User: A phenylalanine sits among leucines and valines on the strands of this target, a ChsH2 rubredoxin-like zinc ribbon domain-containing protein. The binder is a nanobody, numbered sequentially along its chain.

Target sequence: MNINRCRNCGTKFLVARSVCPKCGKEDFEKVPARSGIVLESVELIATPDPYPDRYYLVLLDVDDVKVFCRSQEKLMEGSQADIQDDELGPICRKA

Starting nanobody: QVQLVESGGGLVQAGGSLRLSCAASGFTSDDYVRYWYRQAPGKEREWVAAIMSVDGETRYADSVKGRFTISRDNAKNTVYLQMNSLKPEDTAVYYCNVVIFSAGRRAKNYWGQGTQVTVSA

The two are predicted to dock like this:
Amino acid sequence: MNINRCRNCGTKFLVARSVCPKCGKEDFEKVPARSGIVLESVELIATPDPYPDRYYLVLLDVDDVKVFCRSQEKLMEGSQADIQDDELGPICRKA
Amino acid sequence: QVQLVESGGGLVQAGGSLRLSCAASGFTSDDYVRYWYRQAPGKEREWVAAIMSVDGETRYADSVKGRFTISRDNAKNTVYLQMNSLKPEDTAVYYCNVVIFSAGRRAKNYWGQGTQVTVSA
């Protein structure tokens, strides 16, 4: 996945924007994000297809940007997780 | 204490529309996911839609894509489910749910009491 970064002030964000939310400039770069640190992990009950019968919703710290991902396994707080893009949103797994 | 209150349910004819609301109170985290689930009589509760606090990203179950829209009003701490082109199979009790992440603590999972939606042929 990619994180957007303002070239003028360094503010990072996930959703592409026309202007920087902090400084208002229009010059952005995409920063590749392949892993992050697990902040929290929660098991979700009863998911529809195409999700597994159970999965975890995980909050990651990715270079100071918070990212949600889903995982088939419980990821421990403080561990490193690898990120894979998916059409239903990011998937993460133990590094 | 976290409370979630659903409203906007009712009886509607097939092809009609309803807008559900879920007002939340009692939490202050910036890191959460708001969900809508539904449960038809004699069936298991199923996921319908989600909205992520981080970037407002939305996700939908395949059975409702193109018909339902989840949205939020952060000032009111409220999420909505706009349900269009309703079908009799959408008949269910609709529940809102929040998963709240707290730095250094277990994430918490809270449910509303539900609101009935009935779609007549």

How are mutations to the nanobody judged?

Reply: Each design is compared with the reference, the best so far. Structures and outcomes alike come from computer prediction, with nothing measured in a lab. The first reference is the starting nanobody, which has no reliable placement on the target.

User: What happens with Tyr32 to Phe in CDR1 and Arg59 to Tyr in CDR2?

Reply: Predicted binding is weaker, so the pair is dropped. Neither version docks convincingly, leaving no contacts to explain the difference.

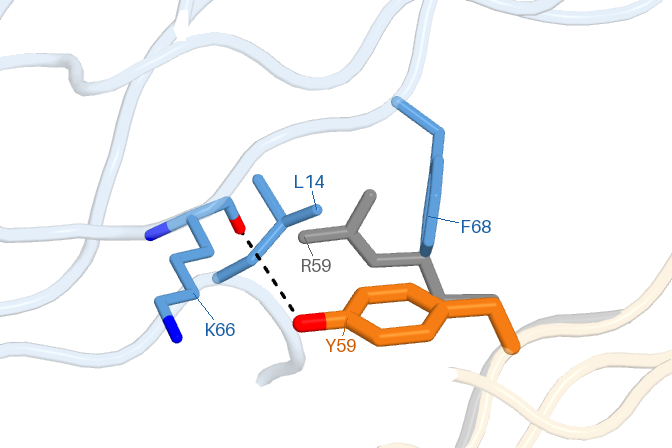
Arg59 to Tyr near target Leu14, Lys66 and Phe68, with the old binder laid onto the new pose (old side chain gray, new orange, target residues blue). In every panel, a dashed line is a polar contact in that particular model; only those that persist from model to model count as bonds in the text.

User: And Met52 to Tyr, in CDR2?

Reply: It is predicted to be tolerated, with little change either way. The placement remains uncertain, and the reference stays.

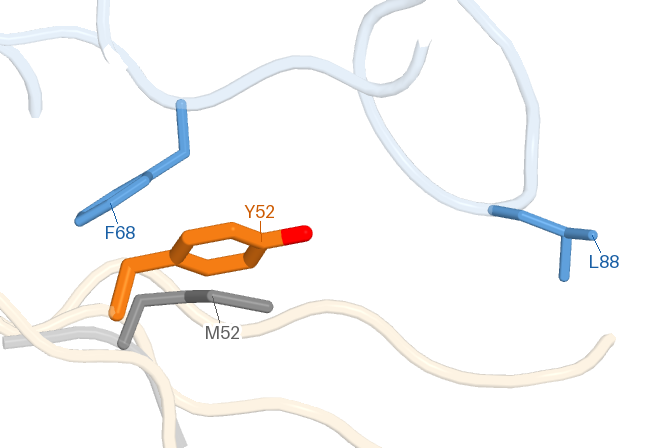
Met52 to Tyr, with target Phe68 and Leu88.

User: What about Val54 to Leu with Arg59 to Tyr, both in CDR2?

Reply: Predicted affinity increases greatly, and this becomes the reference. A defined complex appears, with Leu54 against the target's Lys66, Val67 and Phe68, and Tyr59 against its loop residues Leu88 and Gly89. A longer aliphatic chain and an aromatic ring plausibly suit these largely nonpolar surfaces, though this design cannot divide the credit.

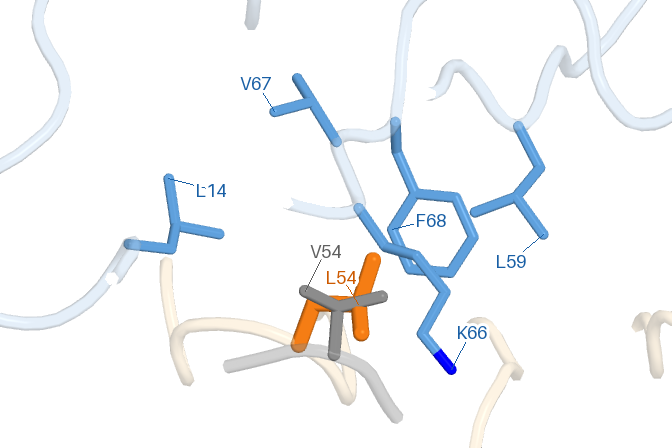
Val54 to Leu, with target Leu14, Leu59, Lys66, Val67 and Phe68.

User: How does Tyr32 to Phe fare alone?

Reply: It is predicted to be severely damaging. Tyr32 only grazes the target's Phe68, yet removing its hydroxyl leaves no dependable pose. So faint a contact does not explain the loss, but this mutation may have held back the earlier pair that included it.

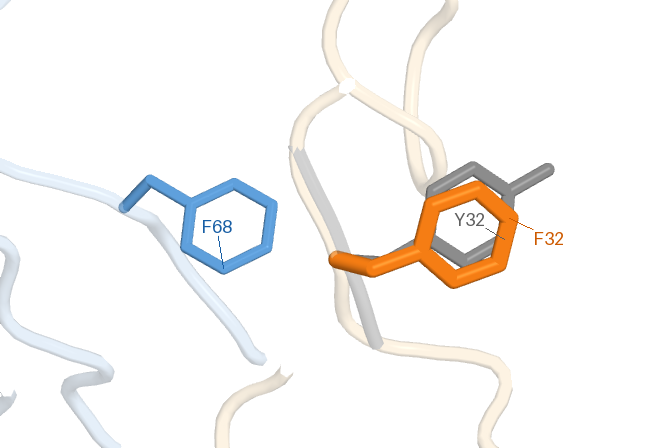
Tyr32 to Phe laid onto the reference pose, with target Phe68.

User: Suppose Asp31 to Gln and Val33 to Tyr in CDR1 come with Arg106 to Tyr in CDR3?

Reply: Predicted binding is much weaker. In the reference, Asp31 forms a salt bridge with target Lys66, Val33 rests on target Leu57 and Phe68, and Arg106 brushes target Glu40. The variant has no settled placement. Losing the charge pair or crowding the valine's space could contribute, but neither is isolated.

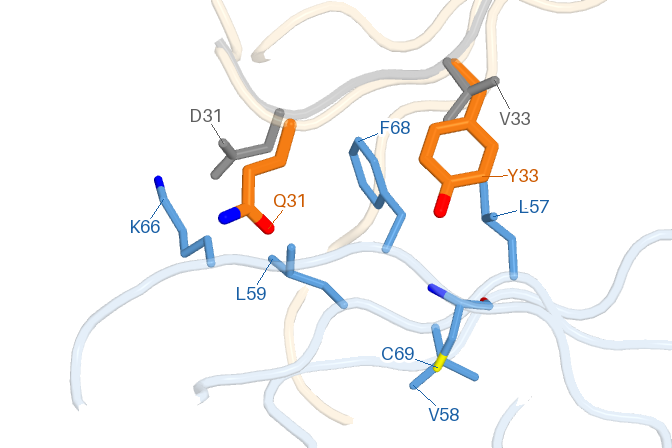
Val33 to Tyr and Asp31 to Gln laid onto the reference pose, with target Leu57, Leu59, Lys66 and Phe68.

User: What does Phe101 to His do in CDR3?

Reply: Predicted affinity decreases sharply. Phe101 lies against the target's Glu40, Val42, Leu57, Val58, Leu59 and Phe68, a mostly hydrophobic patch on the strands. Histidine's smaller, polar ring probably suits that patch poorly, and the docking becomes unreliable.

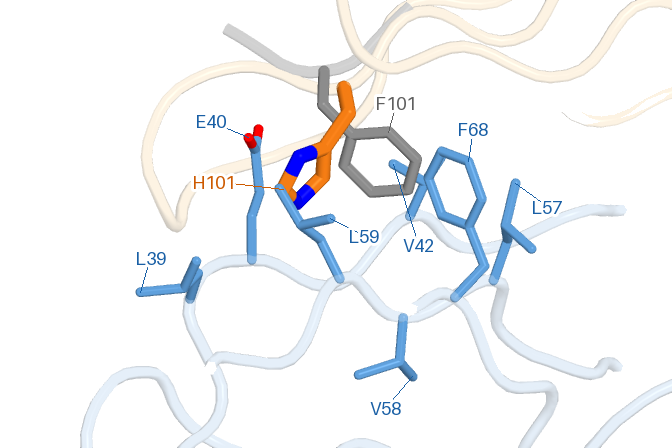
Phe101 to His laid onto the reference pose, with target Glu40, Val42, Leu57, Leu59 and Phe68.

User: And Asp31 to Trp?

Reply: In this background it is predicted to weaken binding greatly. Tryptophan still leans on the target's Lys66 but cannot form the salt bridge. Here the added bulk apparently fails to repay the lost charge pair.

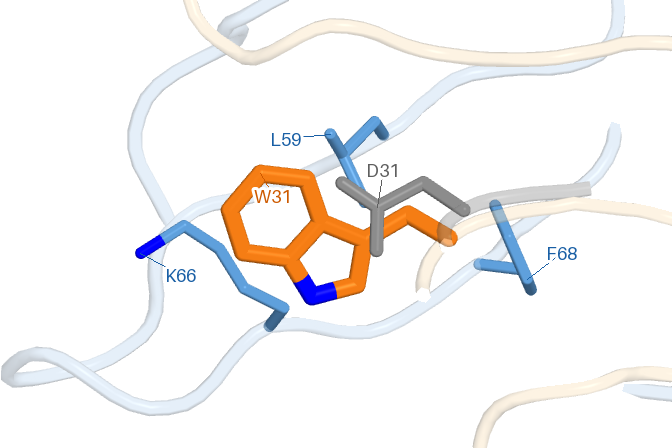
Asp31 to Trp, with target Leu59, Lys66 and Phe68.

User: What about Leu54 to Tyr?

Reply: The mutation is predicted to be highly damaging. Leucine nestles against target Lys66, Val67 and Phe68, whereas the tyrosine version finds no trustworthy fit. The spot may need a branched aliphatic chain and lack room for a long, rigid ring.

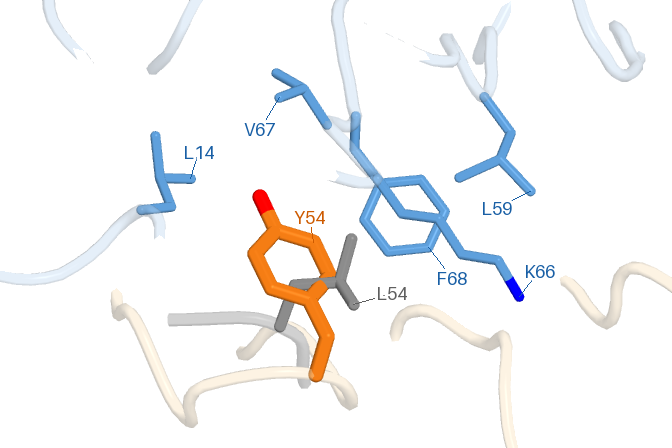
Leu54 to Tyr, with target Leu14, Leu59, Lys66, Val67 and Phe68.

User: How about Tyr35 to Lys in CDR1, with Arg106 to Gln and Ala107 to Gly in CDR3?

Reply: Predicted binding is far weaker, and the pose becomes doubtful. In the reference, Tyr35 skims target Leu44 and Leu57, and Arg106 skims target Glu40. Ala107 touches target Val42 and hydrogen bonds to Glu40 through its own backbone. Lysine could put a charge beside the leucines and glycine could loosen the loop, but their effects cannot be separated.

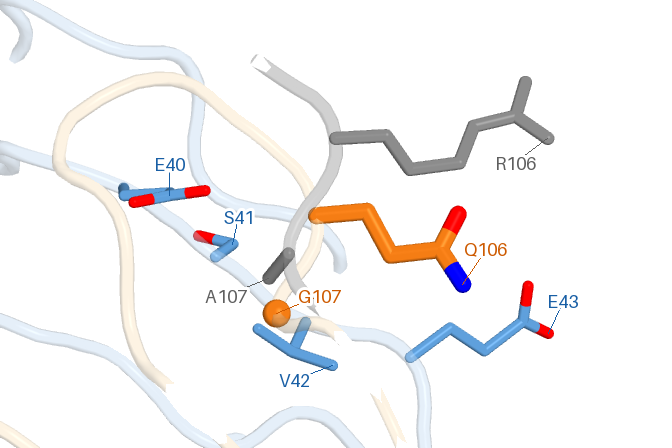
Arg106 to Gln and Ala107 to Gly laid onto the reference pose, with target Glu40, Ser41, Val42 and Glu43.

User: And Asp31 to His with Tyr35 to Ser?

Reply: Predicted affinity decreases steeply, with no clear docking. The pair removes both the acid that meets target Lys66 and the ring bordering target Leu44 and Leu57. Either loss could matter.

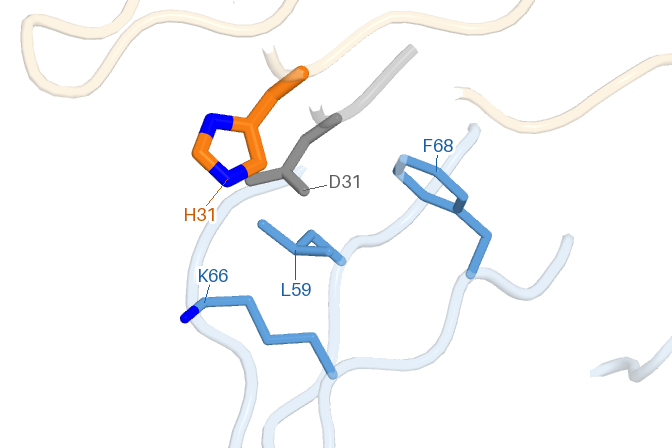
Asp31 to His, with target Leu59, Lys66 and Phe68.

User: What happens with Phe101 to Ile?

Reply: It is predicted to weaken binding substantially. Isoleucine is hydrophobic, yet the placement becomes uncertain, as with histidine. The target patch between Val42 and Phe68 seems to need a broad, flat face as well as nonpolar character.

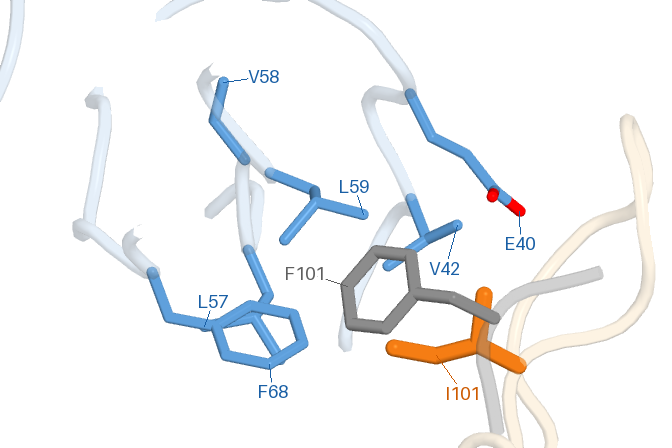
Phe101 to Ile, with target Glu40, Val42, Leu57, Val58, Leu59 and Phe68.

User: What about Val99 to Gly and Phe101 to Pro, both in CDR3?

Reply: Together they are predicted to be very damaging, and no stable arrangement emerges. Val99 covers target Val42 and Leu57 beside Phe101, so the pair strips much of the cover from that patch. Glycine and proline may also reshape the loop.

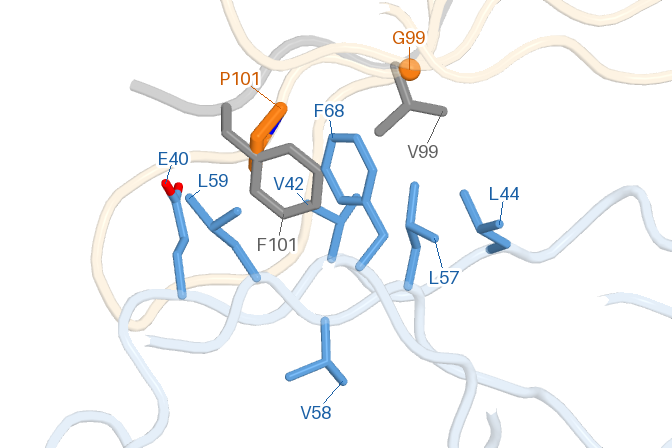
Phe101 to Pro and Val99 to Gly laid onto the reference pose, with target Val42, Leu44, Leu57 and Phe68.

User: How does Asp31 to Trp do with Ala103 to Arg and Asn109 to Gln in CDR3?

Reply: Predicted binding is stronger, and all three carry into the new reference. Trp31 gives up the salt bridge but now touches target Leu59 as well as Lys66. Gln109 reaches target Val42 and hydrogen bonds to the backbone of Glu43, where the shorter asparagine had no lasting contact. Position 103 has no consistent partner before or after.

Elsewhere, the binder's Tyr37 replaces its Trp111 against target Ala46, and its Ser102 loses a backbone hydrogen bond to target Glu40. Since Trp31 alone is predicted to be damaging, the gain appears to depend on one or both CDR3 mutations.

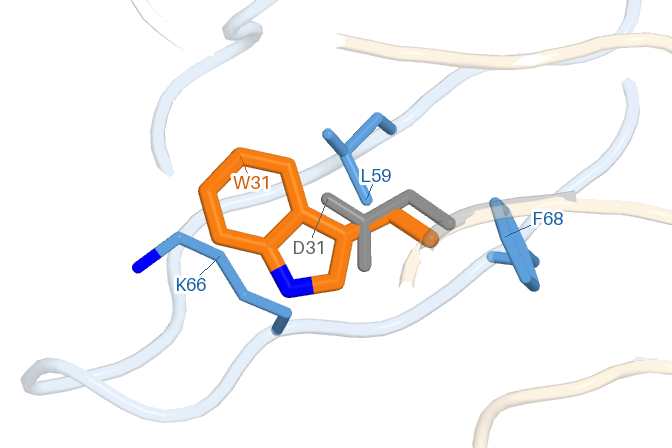
Asp31 to Trp, with target Leu59, Lys66 and Phe68.

User: What about Tyr32 to Ile, with Arg105 to His and Arg106 to His in CDR3?

Reply: Predicted affinity decreases greatly, and the placement is no longer credible. The old contacts are all light: Tyr32 with target Phe68, both arginines with target Glu40, and Arg106 with target Glu77 too. Less positive charge near those acids may hurt, though the earlier sensitivity of Tyr32 could account for the result.

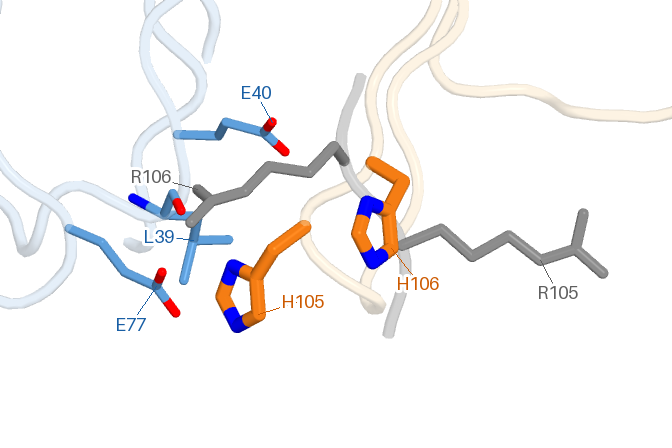
Arg105 to His and Arg106 to His laid onto the reference pose, with target Leu39, Glu40 and Glu77.

User: And Tyr59 to Arg, the starting residue?

Reply: Predicted binding is much weaker. Tyrosine lies over target Leu88 and Gly89, while arginine leaves the docking unresolved. This isolates the value of Tyr59, whose ring probably fits that loop better than a flexible, charged chain.

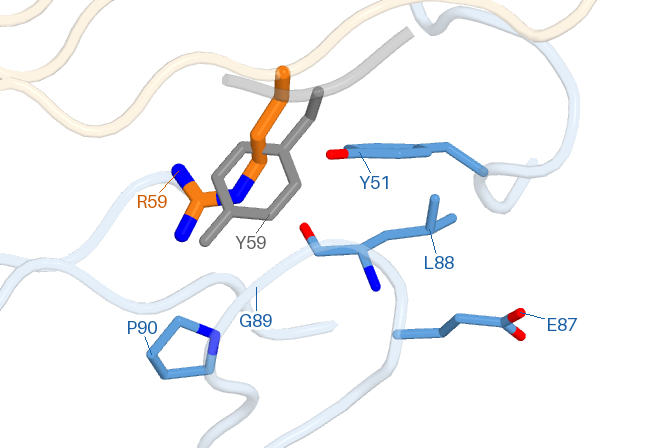
Tyr59 to Arg, with target Tyr51, Glu87, Leu88, Gly89 and Pro90.

User: What does Val99 to Ala do?

Reply: It is predicted to be strongly damaging. Valine meets target Val42 and Leu57, and with alanine there is no convincing complex. Removing two methyl groups likely leaves a gap in the hydrophobic packing.

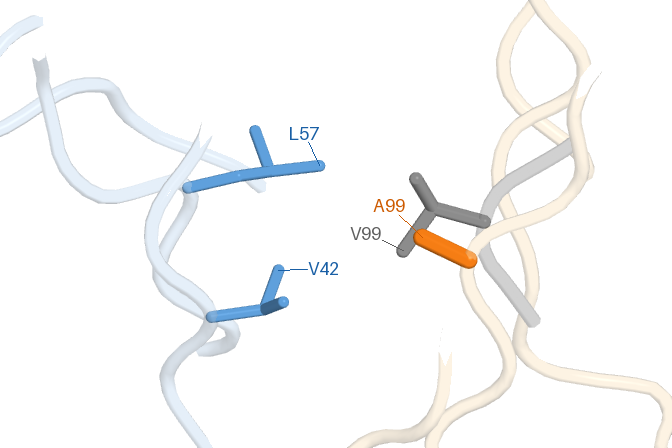
Val99 to Ala, with target Val42 and Leu57.

User: How does Met52 to Tyr fare in the current reference?

Reply: It is predicted to be advantageous and is kept. Both side chains contact target Phe68, so no new partner explains the gain, though a ring may fit that aromatic neighbor better. Its neutral result earlier may reflect the lack of a defined interface at that stage.

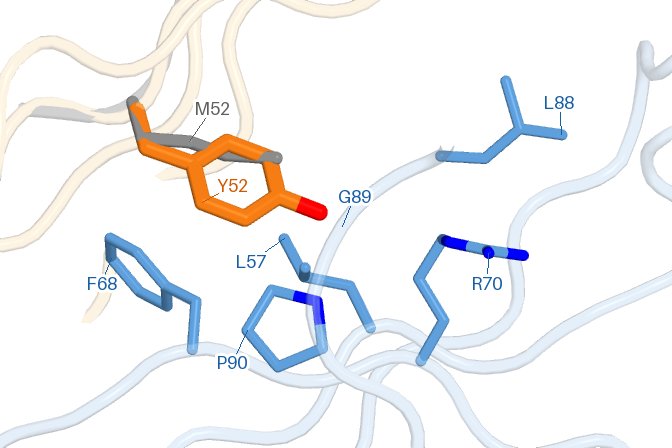
Met52 to Tyr, with target Leu57, Phe68, Arg70, Leu88, Gly89 and Pro90.

User: Which design is best overall?

Reply: The one carrying Asp31 to Trp, Met52 to Tyr, Val54 to Leu, Arg59 to Tyr, Ala103 to Arg and Asn109 to Gln. Its predicted binding is far stronger than the starting nanobody's, though confidence in the interface is only moderate.

Final nanobody: QVQLVESGGGLVQAGGSLRLSCAASGFTSDWYVRYWYRQAPGKEREWVAAIYSLDGETYYADSVKGRFTISRDNAKNTVYLQMNSLKPEDTAVYYCNVVIFSRGRRAKQYWGQGTQVTVSA

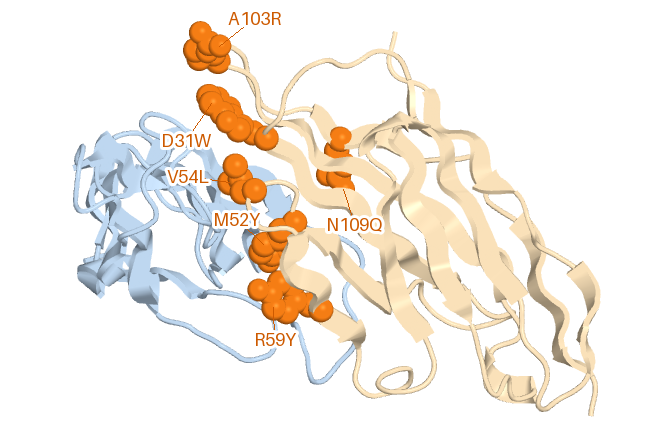
The whole final complex, with the target pale blue, the binder pale orange and side chains that differ from the start as orange spheres.

User: So what does this target want from a binder?

Reply: The predictions favor close hydrophobic cover of the target's Val42, Leu57, Leu59 and Phe68. On the binder, that means a broad nonpolar ring at 101 and valine at 99, with Val33 alongside. In CDR2 they favor tyrosine at 52 and leucine at 54 around target Phe68, and tyrosine at 59 on the target's Leu88 loop. The binder's framework residues Tyr37 and Trp47 extend the interface to target Ala46 and Pro48, and its Ala107 backbone hydrogen bonds to target Glu40.

Beside target Lys66, the preference depends on context: aspartate at binder position 31 offers a salt bridge, while tryptophan is favored only in the design that also brings Arg103 and Gln109. The predictions argue against shrinking Val99, putting histidine or isoleucine at 101, enlarging Leu54 to tyrosine, restoring arginine at 59, or replacing Tyr32, however light its contact looks.